An arginine on one of the target's helices lies at the heart of this binding site, where both chains of an antibody Fv meet it. The target is a DUF3572 domain-containing protein, or possibly one domain of it. All structures and binding effects here are model predictions, and experiments might show otherwise.

Target: MPFSADRAEVLGLKALTWLAGNEELLPIFLGSSGASLSDLRDRVNDPEFLGAVLDFLLMDDSWVMAFCDHEGVPYPSLVEARATLPGGEQVHWT

Starting design: VH: QVQLVETGGGLVQPGGSLRLSCEASEISKGPRYMTWVRQAPGKGLEWVSLITRKGAAILSDSLKGRFTVSRDNSKNTMNLEMNSLRAGDTAVYYCARRGKEDGTYTEVWGQGTTVTVSS VL: AIQLTQSPSSLSASVGDRVTITCQATHDFYFMLNWYQQKPGKAPKLLIYDAFKLKTGVPSRFSGSGFGTTFTFTISSLQPEDIATYFCHQDRVTSSIFGPGTKVEIK

Modelled complex:
């Protein structure tokens, strides 16, 4: 069954929350994405921003595993959620 | 100017359930999102939950499993379902809407509704 | 555990006095700290967000500064309508930590 849009947004929001509390990864995300710290608060309701958070975590398997272990979700869940959020089709095309 | 009104507070026994609602005077289609924050008598503020426009929600870790939050955009309401209530849940419950609007951060609060949990 | 403290817990000052309140955080979260005013029986009112930014409509006598773990809130010239409790708030995105408050009175 495909990941639902609702479940993808929930996982994206949880990833944002986890990232915001991660002292090591947050600065790396801000530096690599160009996002401001206030964007974390201001773009909570922006599915494209949530997709960008998932894209960041998906750059490194150890980050994916750390987040998924924290949330108690299967490791493939992030790839599935990313594919469902806006812009995710481009990541999974081909 | 949007206004938020909370309803559904009241007196309830420990172990009971209660449903709070927050109604906004205007439907929001922008990037803003809704929160619940509570304040026990004589105490500070405590964050309860956040819900996005499309209904994605995060609850405070201490309230997971007992509380759930949902939206009904057709009625422009946010709801907080509270179960297994304890004395420590006695508080004024506020809803608030946060987010950027036209490049400016905005934050609007309701007047609150009081929940009292006592036997 | 993430905690905020405020000092003083209460103060009494005259109209026209400069009032300063300090907030200390156990954990650094950059400039994401807000200040709220709350009067008895009323909802909190946001005055300052992101350490120093004045919310639209808030009088310029209110100001904030700081970064990391130490922040200050100042009322440059206390007015009678400023009697309230003031809270700092570390805005950790979807979760929030509030300070215990500082009660401000006119003597």

Residues are numbered sequentially along each chain, not by an antibody scheme. Antibody residues are marked heavy or light, and the rest belong to the target.

At the start, that arginine, R41, forms a salt bridge with light D50 and lies against heavy R98 and Y105. Light CDR-L1 covers the nonpolar A20, L26 and L37. Heavy CDR-H2 runs along the helix bearing E9 and L13, while heavy-chain backbone hydrogen bonds hold the loop residue N45.

Trial 1, heavy T104Y, is predicted to improve binding. Neither side chain at this CDR-H3 position keeps steady contact with the target, so direct contacts do not explain the gain. Elsewhere, heavy P31 gains a backbone hydrogen bond to N45, which may reflect a subtle resettling of the loops. The mutation is carried forward.

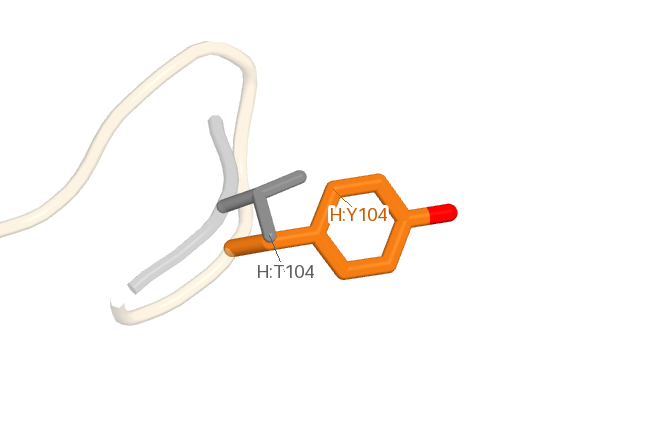
Heavy T104Y, with the old side chain gray and the new one orange; target residues, blue in these close-ups, are too distant to appear. In every panel, a dashed line is a polar contact in that particular model; only those that persist from model to model count as bonds in the text.

In trial 2, light Y30D + D91N, predicted affinity falls sharply. Light Y30 in CDR-L1 lay against L37, and light D91 in CDR-L3 paired with R41. The variant has no reliable pose, so the harm from losing a ring cannot be separated from that of losing a charge.

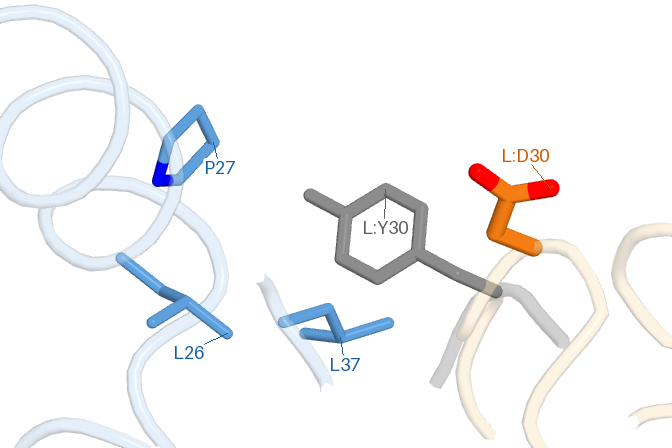
Light Y30D, overlaid on the earlier pose, with L26, P27 and L37.

Trial 3, heavy A56K + light M32A, is predicted to bind much more weakly. Heavy A56 in CDR-H2 sat against E9, and light M32 in CDR-L1 spanned L37, S38 and R41. Crowding by lysine or a gap left by methionine could be responsible, but the model cannot place this variant with confidence.

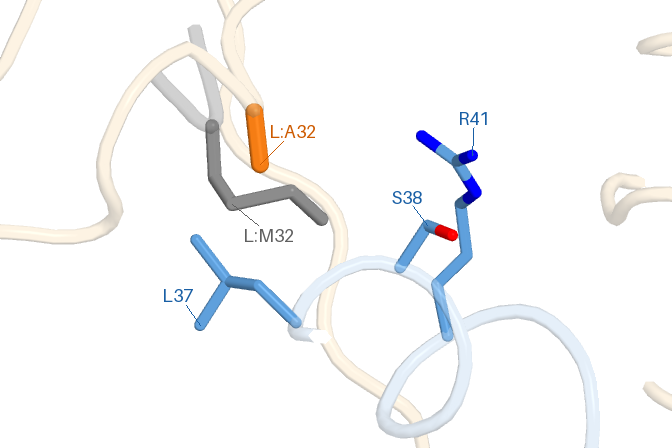
Light M32A, overlaid on the earlier pose, with L37, S38 and R41.

For trial 4, heavy R53A + K54R in CDR-H2, the predicted effect is positive. Heavy A53 keeps the hydrogen bond to N45, which needs only backbone. Where heavy K54 had come to just graze E9, arginine lies against it and forms a salt bridge, though light D91 loses its bridge to R41. Arginine's broad charged tip plausibly helps, but neither mutation is tested alone. Both join heavy T104Y in the best design so far.

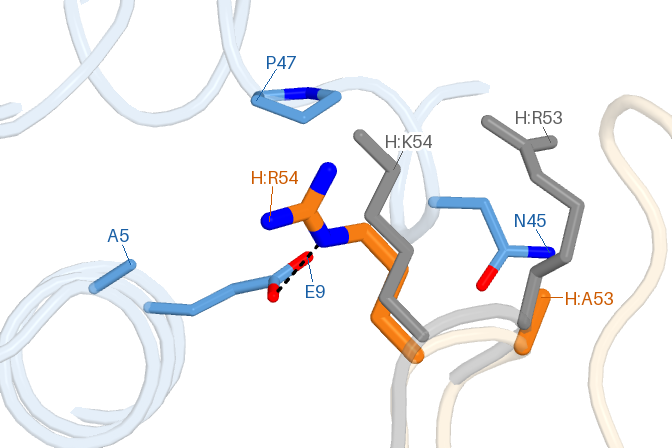
Heavy R53A + K54R with A5, E9, N45 and P47.

Trial 5, light F29I, is predicted to impair binding. The phenylalanine in CDR-L1 covers A20 and L26, whereas isoleucine makes no lasting contact. This patch seems to need the ring's reach as well as its nonpolar character, and phenylalanine stays.

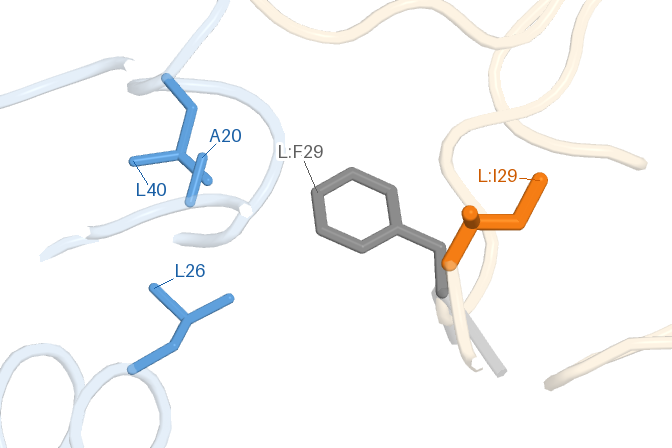
Light F29I with A20, L26 and L40.

Trial 6, heavy A57S, leaves predicted affinity about the same. Both small residues only brush V10 and L13 from CDR-H2, and the added hydroxyl finds no target partner. The mutation is not kept.

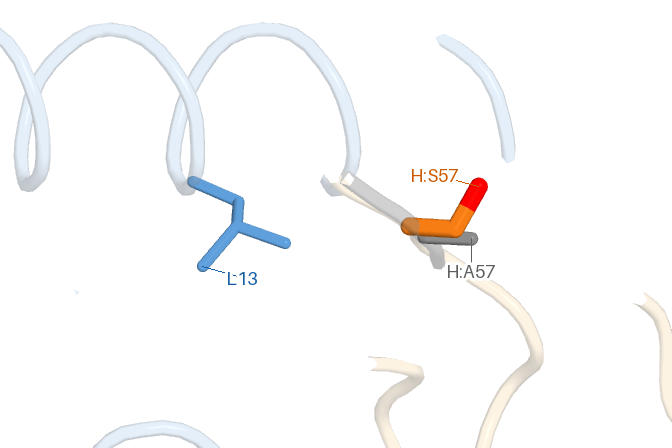
Heavy A57S with L13.

With light Y30D alone, in trial 7, predicted affinity falls. Aspartate still touches L37, but it puts a small charged group where a broad ring met leucine. Light F31 also loses L37 and light F29 loses A20, suggesting that these neighboring aromatics work as a unit.

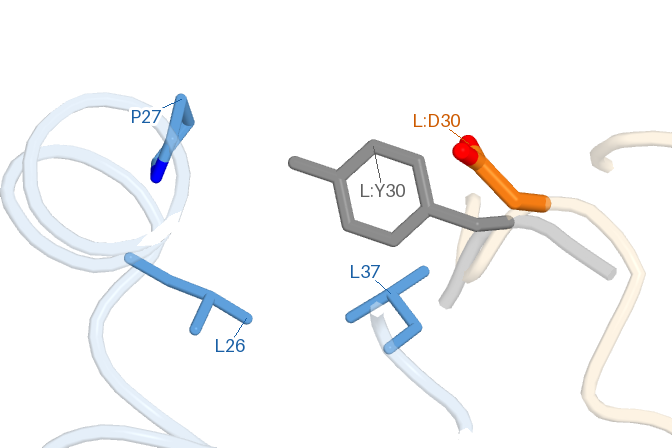
Light Y30D with L26, P27 and L37.

Trial 8, light Y30D + R92I, is predicted to diminish binding. In CDR-L3, light R92 only skimmed A20 and G21, while isoleucine settles against L40. That nonpolar contact does not offset the aspartate. Light F31 again leaves L37, and heavy K100 moves from D42 toward the like charge of R41.

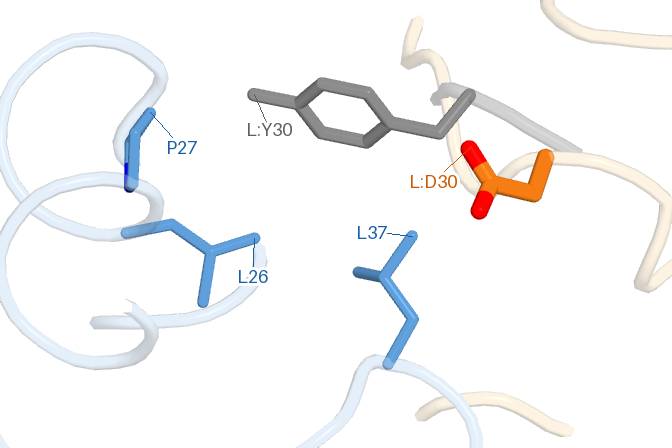
Light Y30D, from the pair with light R92I, beside L26, P27 and L37.

Trial 9, heavy Y33W in CDR-H1, makes little difference to predicted binding. Tyrosine touches V44 and hydrogen-bonds to the backbone of R41; tryptophan touches V44 and L13 and bonds to N45 instead. The pose shifts, and heavy R32 and A53 lose their bonds to N45. Gains and losses appear to cancel, so tyrosine remains.

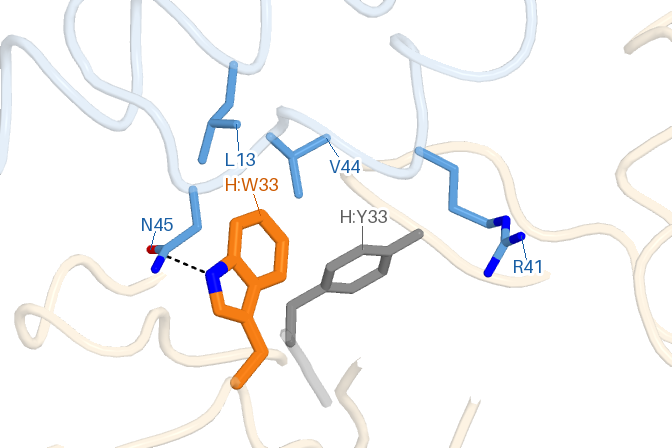
Heavy Y33W with L13, R41, V44 and N45.

The predicted effect of trial 10, light Y30D + T94L, is negative. Light T94 in CDR-L3 hydrogen-bonds to T17; leucine cannot, and rests on L16 and V44 instead. Since light Y30D is unfavorable by itself, the result shows only that leucine fails to rescue it.

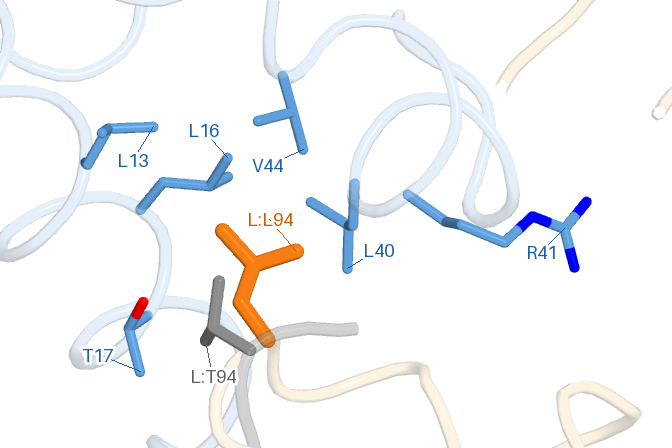
Light T94L with nearby residues including L16, T17 and V44.

In trial 11, heavy R32S, predicted affinity holds steady. This CDR-H1 position bonds to N45 through its backbone, which serine does as readily as arginine. The change is not adopted.

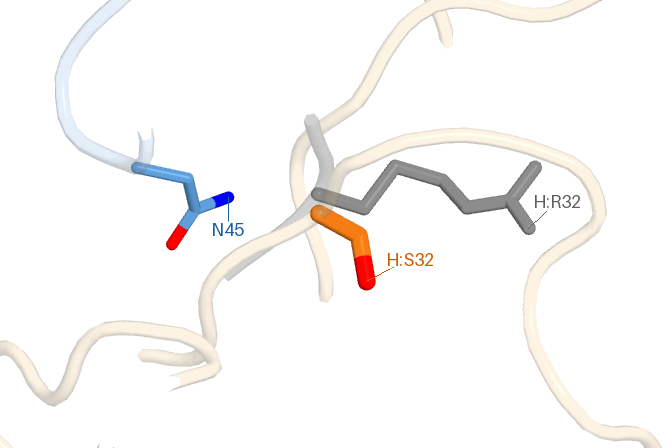
Heavy R32S with N45.

Trial 12, light Y30D + M32A, is predicted to impair binding severely. Both new residues touch L37, but alanine cannot reach S38 and R41 as methionine did. The drop exceeds that of light Y30D alone, which implicates light M32A, at least in this pairing. Methionine's long, flexible side chain probably fills the space between the nonpolar patch and R41.

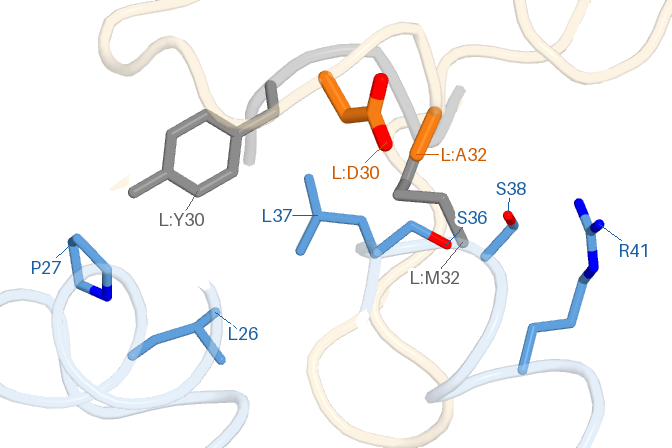
Light Y30D + M32A with nearby residues including L26, L37, S38 and R41.

Predicted affinity falls in trial 13, heavy T52S + light Y49F. Serine in CDR-H2 gains a hydrogen bond to E9, while the light framework residue loses its faint contact with R41. Heavy R32 also lets go of N45, and heavy L50 of V44. Those same losses are tolerated in trial 9, so the contacts give no clear explanation.

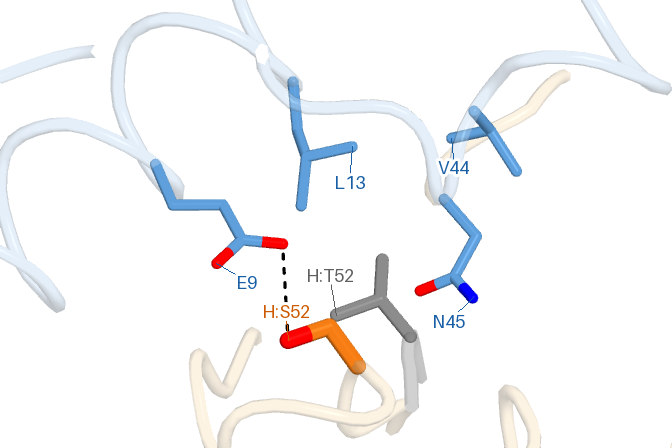
Heavy T52S with E9, L13, V44 and N45.

Trial 14, heavy A56R + light T94L, is predicted to bind more weakly. Arginine forms salt bridges with D6 and E9 but gives up alanine's contact with V10, and leucine loses the hydrogen bond to T17. Either could be at fault. Exposed salt bridges compete with water and may add less than they appear to.

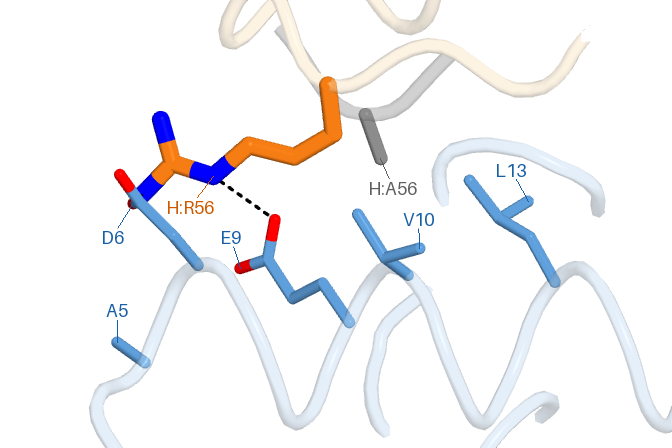
Heavy A56R with nearby residues including D6, E9 and V10.

Trial 15, heavy P31N in CDR-H1, is essentially neutral for predicted binding. Proline's backbone bond to N45 gives way to glancing contacts with D42, N45 and D46. That bond seems dispensable, although proline is retained.

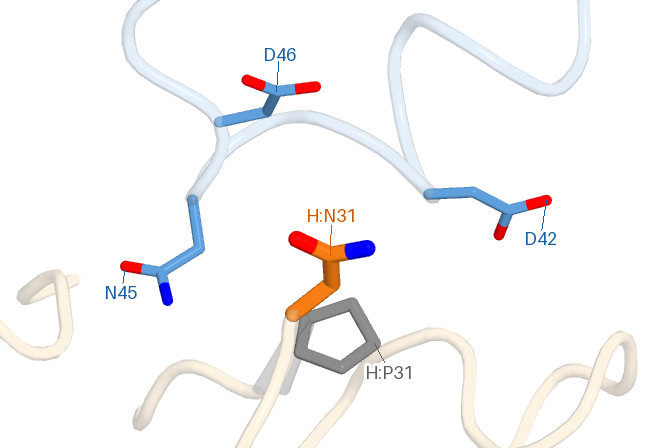
Heavy P31N with D42, N45 and D46.

Trial 16, heavy R98L + light Y30W, is predicted to diminish binding. Tryptophan extends tyrosine's contact from L37 to L26 and P27, but leucine in CDR-H3 loses arginine's contact with R41. Despite their like charges, arginines can stack, so heavy R98 may be useful. The pairing leaves tryptophan's own effect unknown.

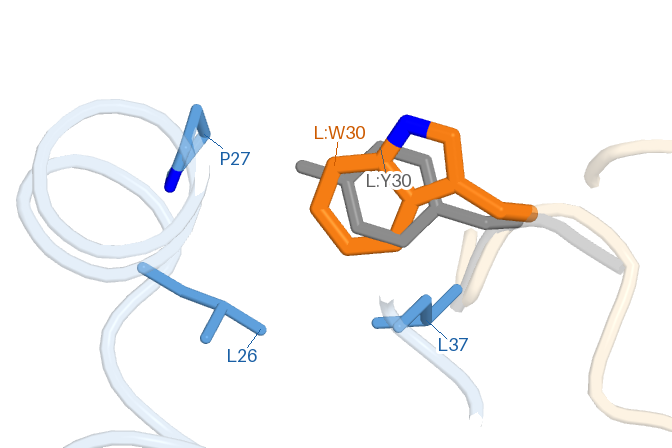
Light Y30W with L26, P27 and L37.

In trial 17, heavy A53L + light T94I, predicted affinity falls steeply. Leucine preserves the backbone bond to N45, and isoleucine lies against L13 and T17 without threonine's hydrogen bond. Losing that bond may contribute, but the contacts do not account for so large a drop or single out either mutation.

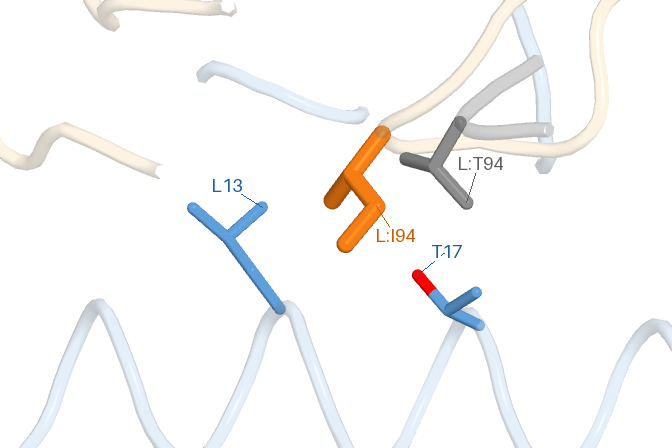
Light T94I with L13 and T17.

Trial 18, heavy I58F in CDR-H2, is predicted to bind far more weakly. Phenylalanine keeps isoleucine's contacts with L13 and K14 and adds V10, yet heavy R32, Y33 and L50 lose contacts with N45, R41 and V44, respectively. The bulky ring may wedge the heavy chain out of position.

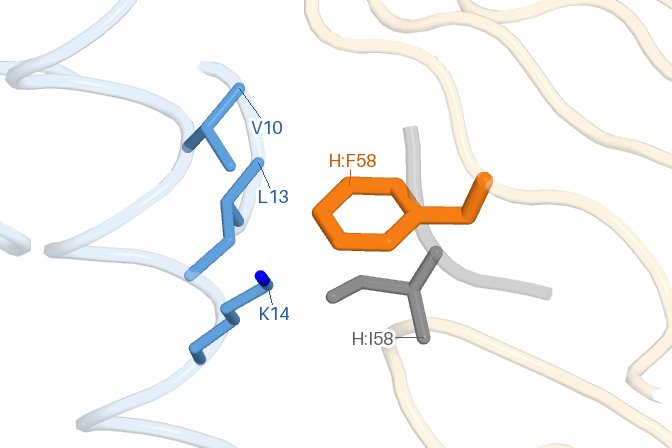
Heavy I58F with V10, L13 and K14.

The best design overall comes from trial 4 and carries heavy T104Y + R53A + K54R. It is predicted to bind much more tightly than the starting design, with moderate confidence in the modelled interface.

Final design: VH: QVQLVETGGGLVQPGGSLRLSCEASEISKGPRYMTWVRQAPGKGLEWVSLITARGAAILSDSLKGRFTVSRDNSKNTMNLEMNSLRAGDTAVYYCARRGKEDGYYTEVWGQGTTVTVSS VL: AIQLTQSPSSLSASVGDRVTITCQATHDFYFMLNWYQQKPGKAPKLLIYDAFKLKTGVPSRFSGSGFGTTFTFTISSLQPEDIATYFCHQDRVTSSIFGPGTKVEIK

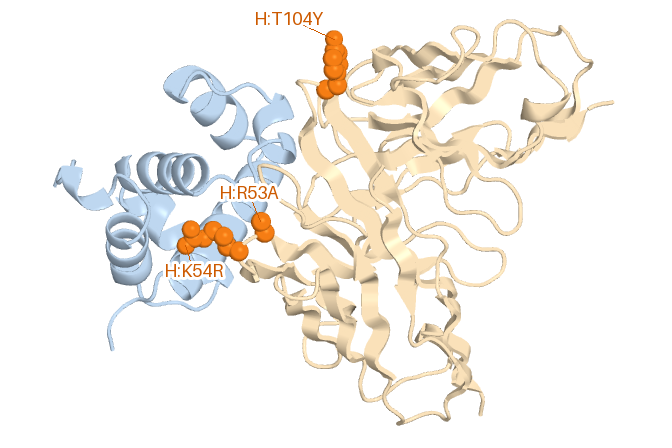
The final complex, with the target pale blue, the antibody pale orange and side chains that differ from the start as orange spheres.

The predictions favor a binder that covers A20, L26 and L37 with aromatic rings at light 29 and 30, and reaches toward R41 with a long nonpolar residue at light 32. Around R41, the favored design keeps acidic light D50 and heavy R98 and Y105, though none is tested alone. On the helix bearing E9, the predictions favor isoleucine at heavy 58 and, from paired mutations only, arginine at heavy 54 beside alanines at heavy 53 and 56. Similarly indirect evidence supports a small hydroxyl-bearing residue at light 94 for T17. Tyrosine is preferred to threonine at heavy 104, despite making no steady contact.

N45 is held mainly through backbone, leaving some freedom at heavy 31 and 32, and heavy 33 accepts either tyrosine or tryptophan. The changes to avoid are shrinking the CDR-L1 side chains, placing an acid against L37 and forcing a ring into heavy 58. Extra contacts alone do not ensure tighter predicted binding, because the rest of the interface has to stay in place.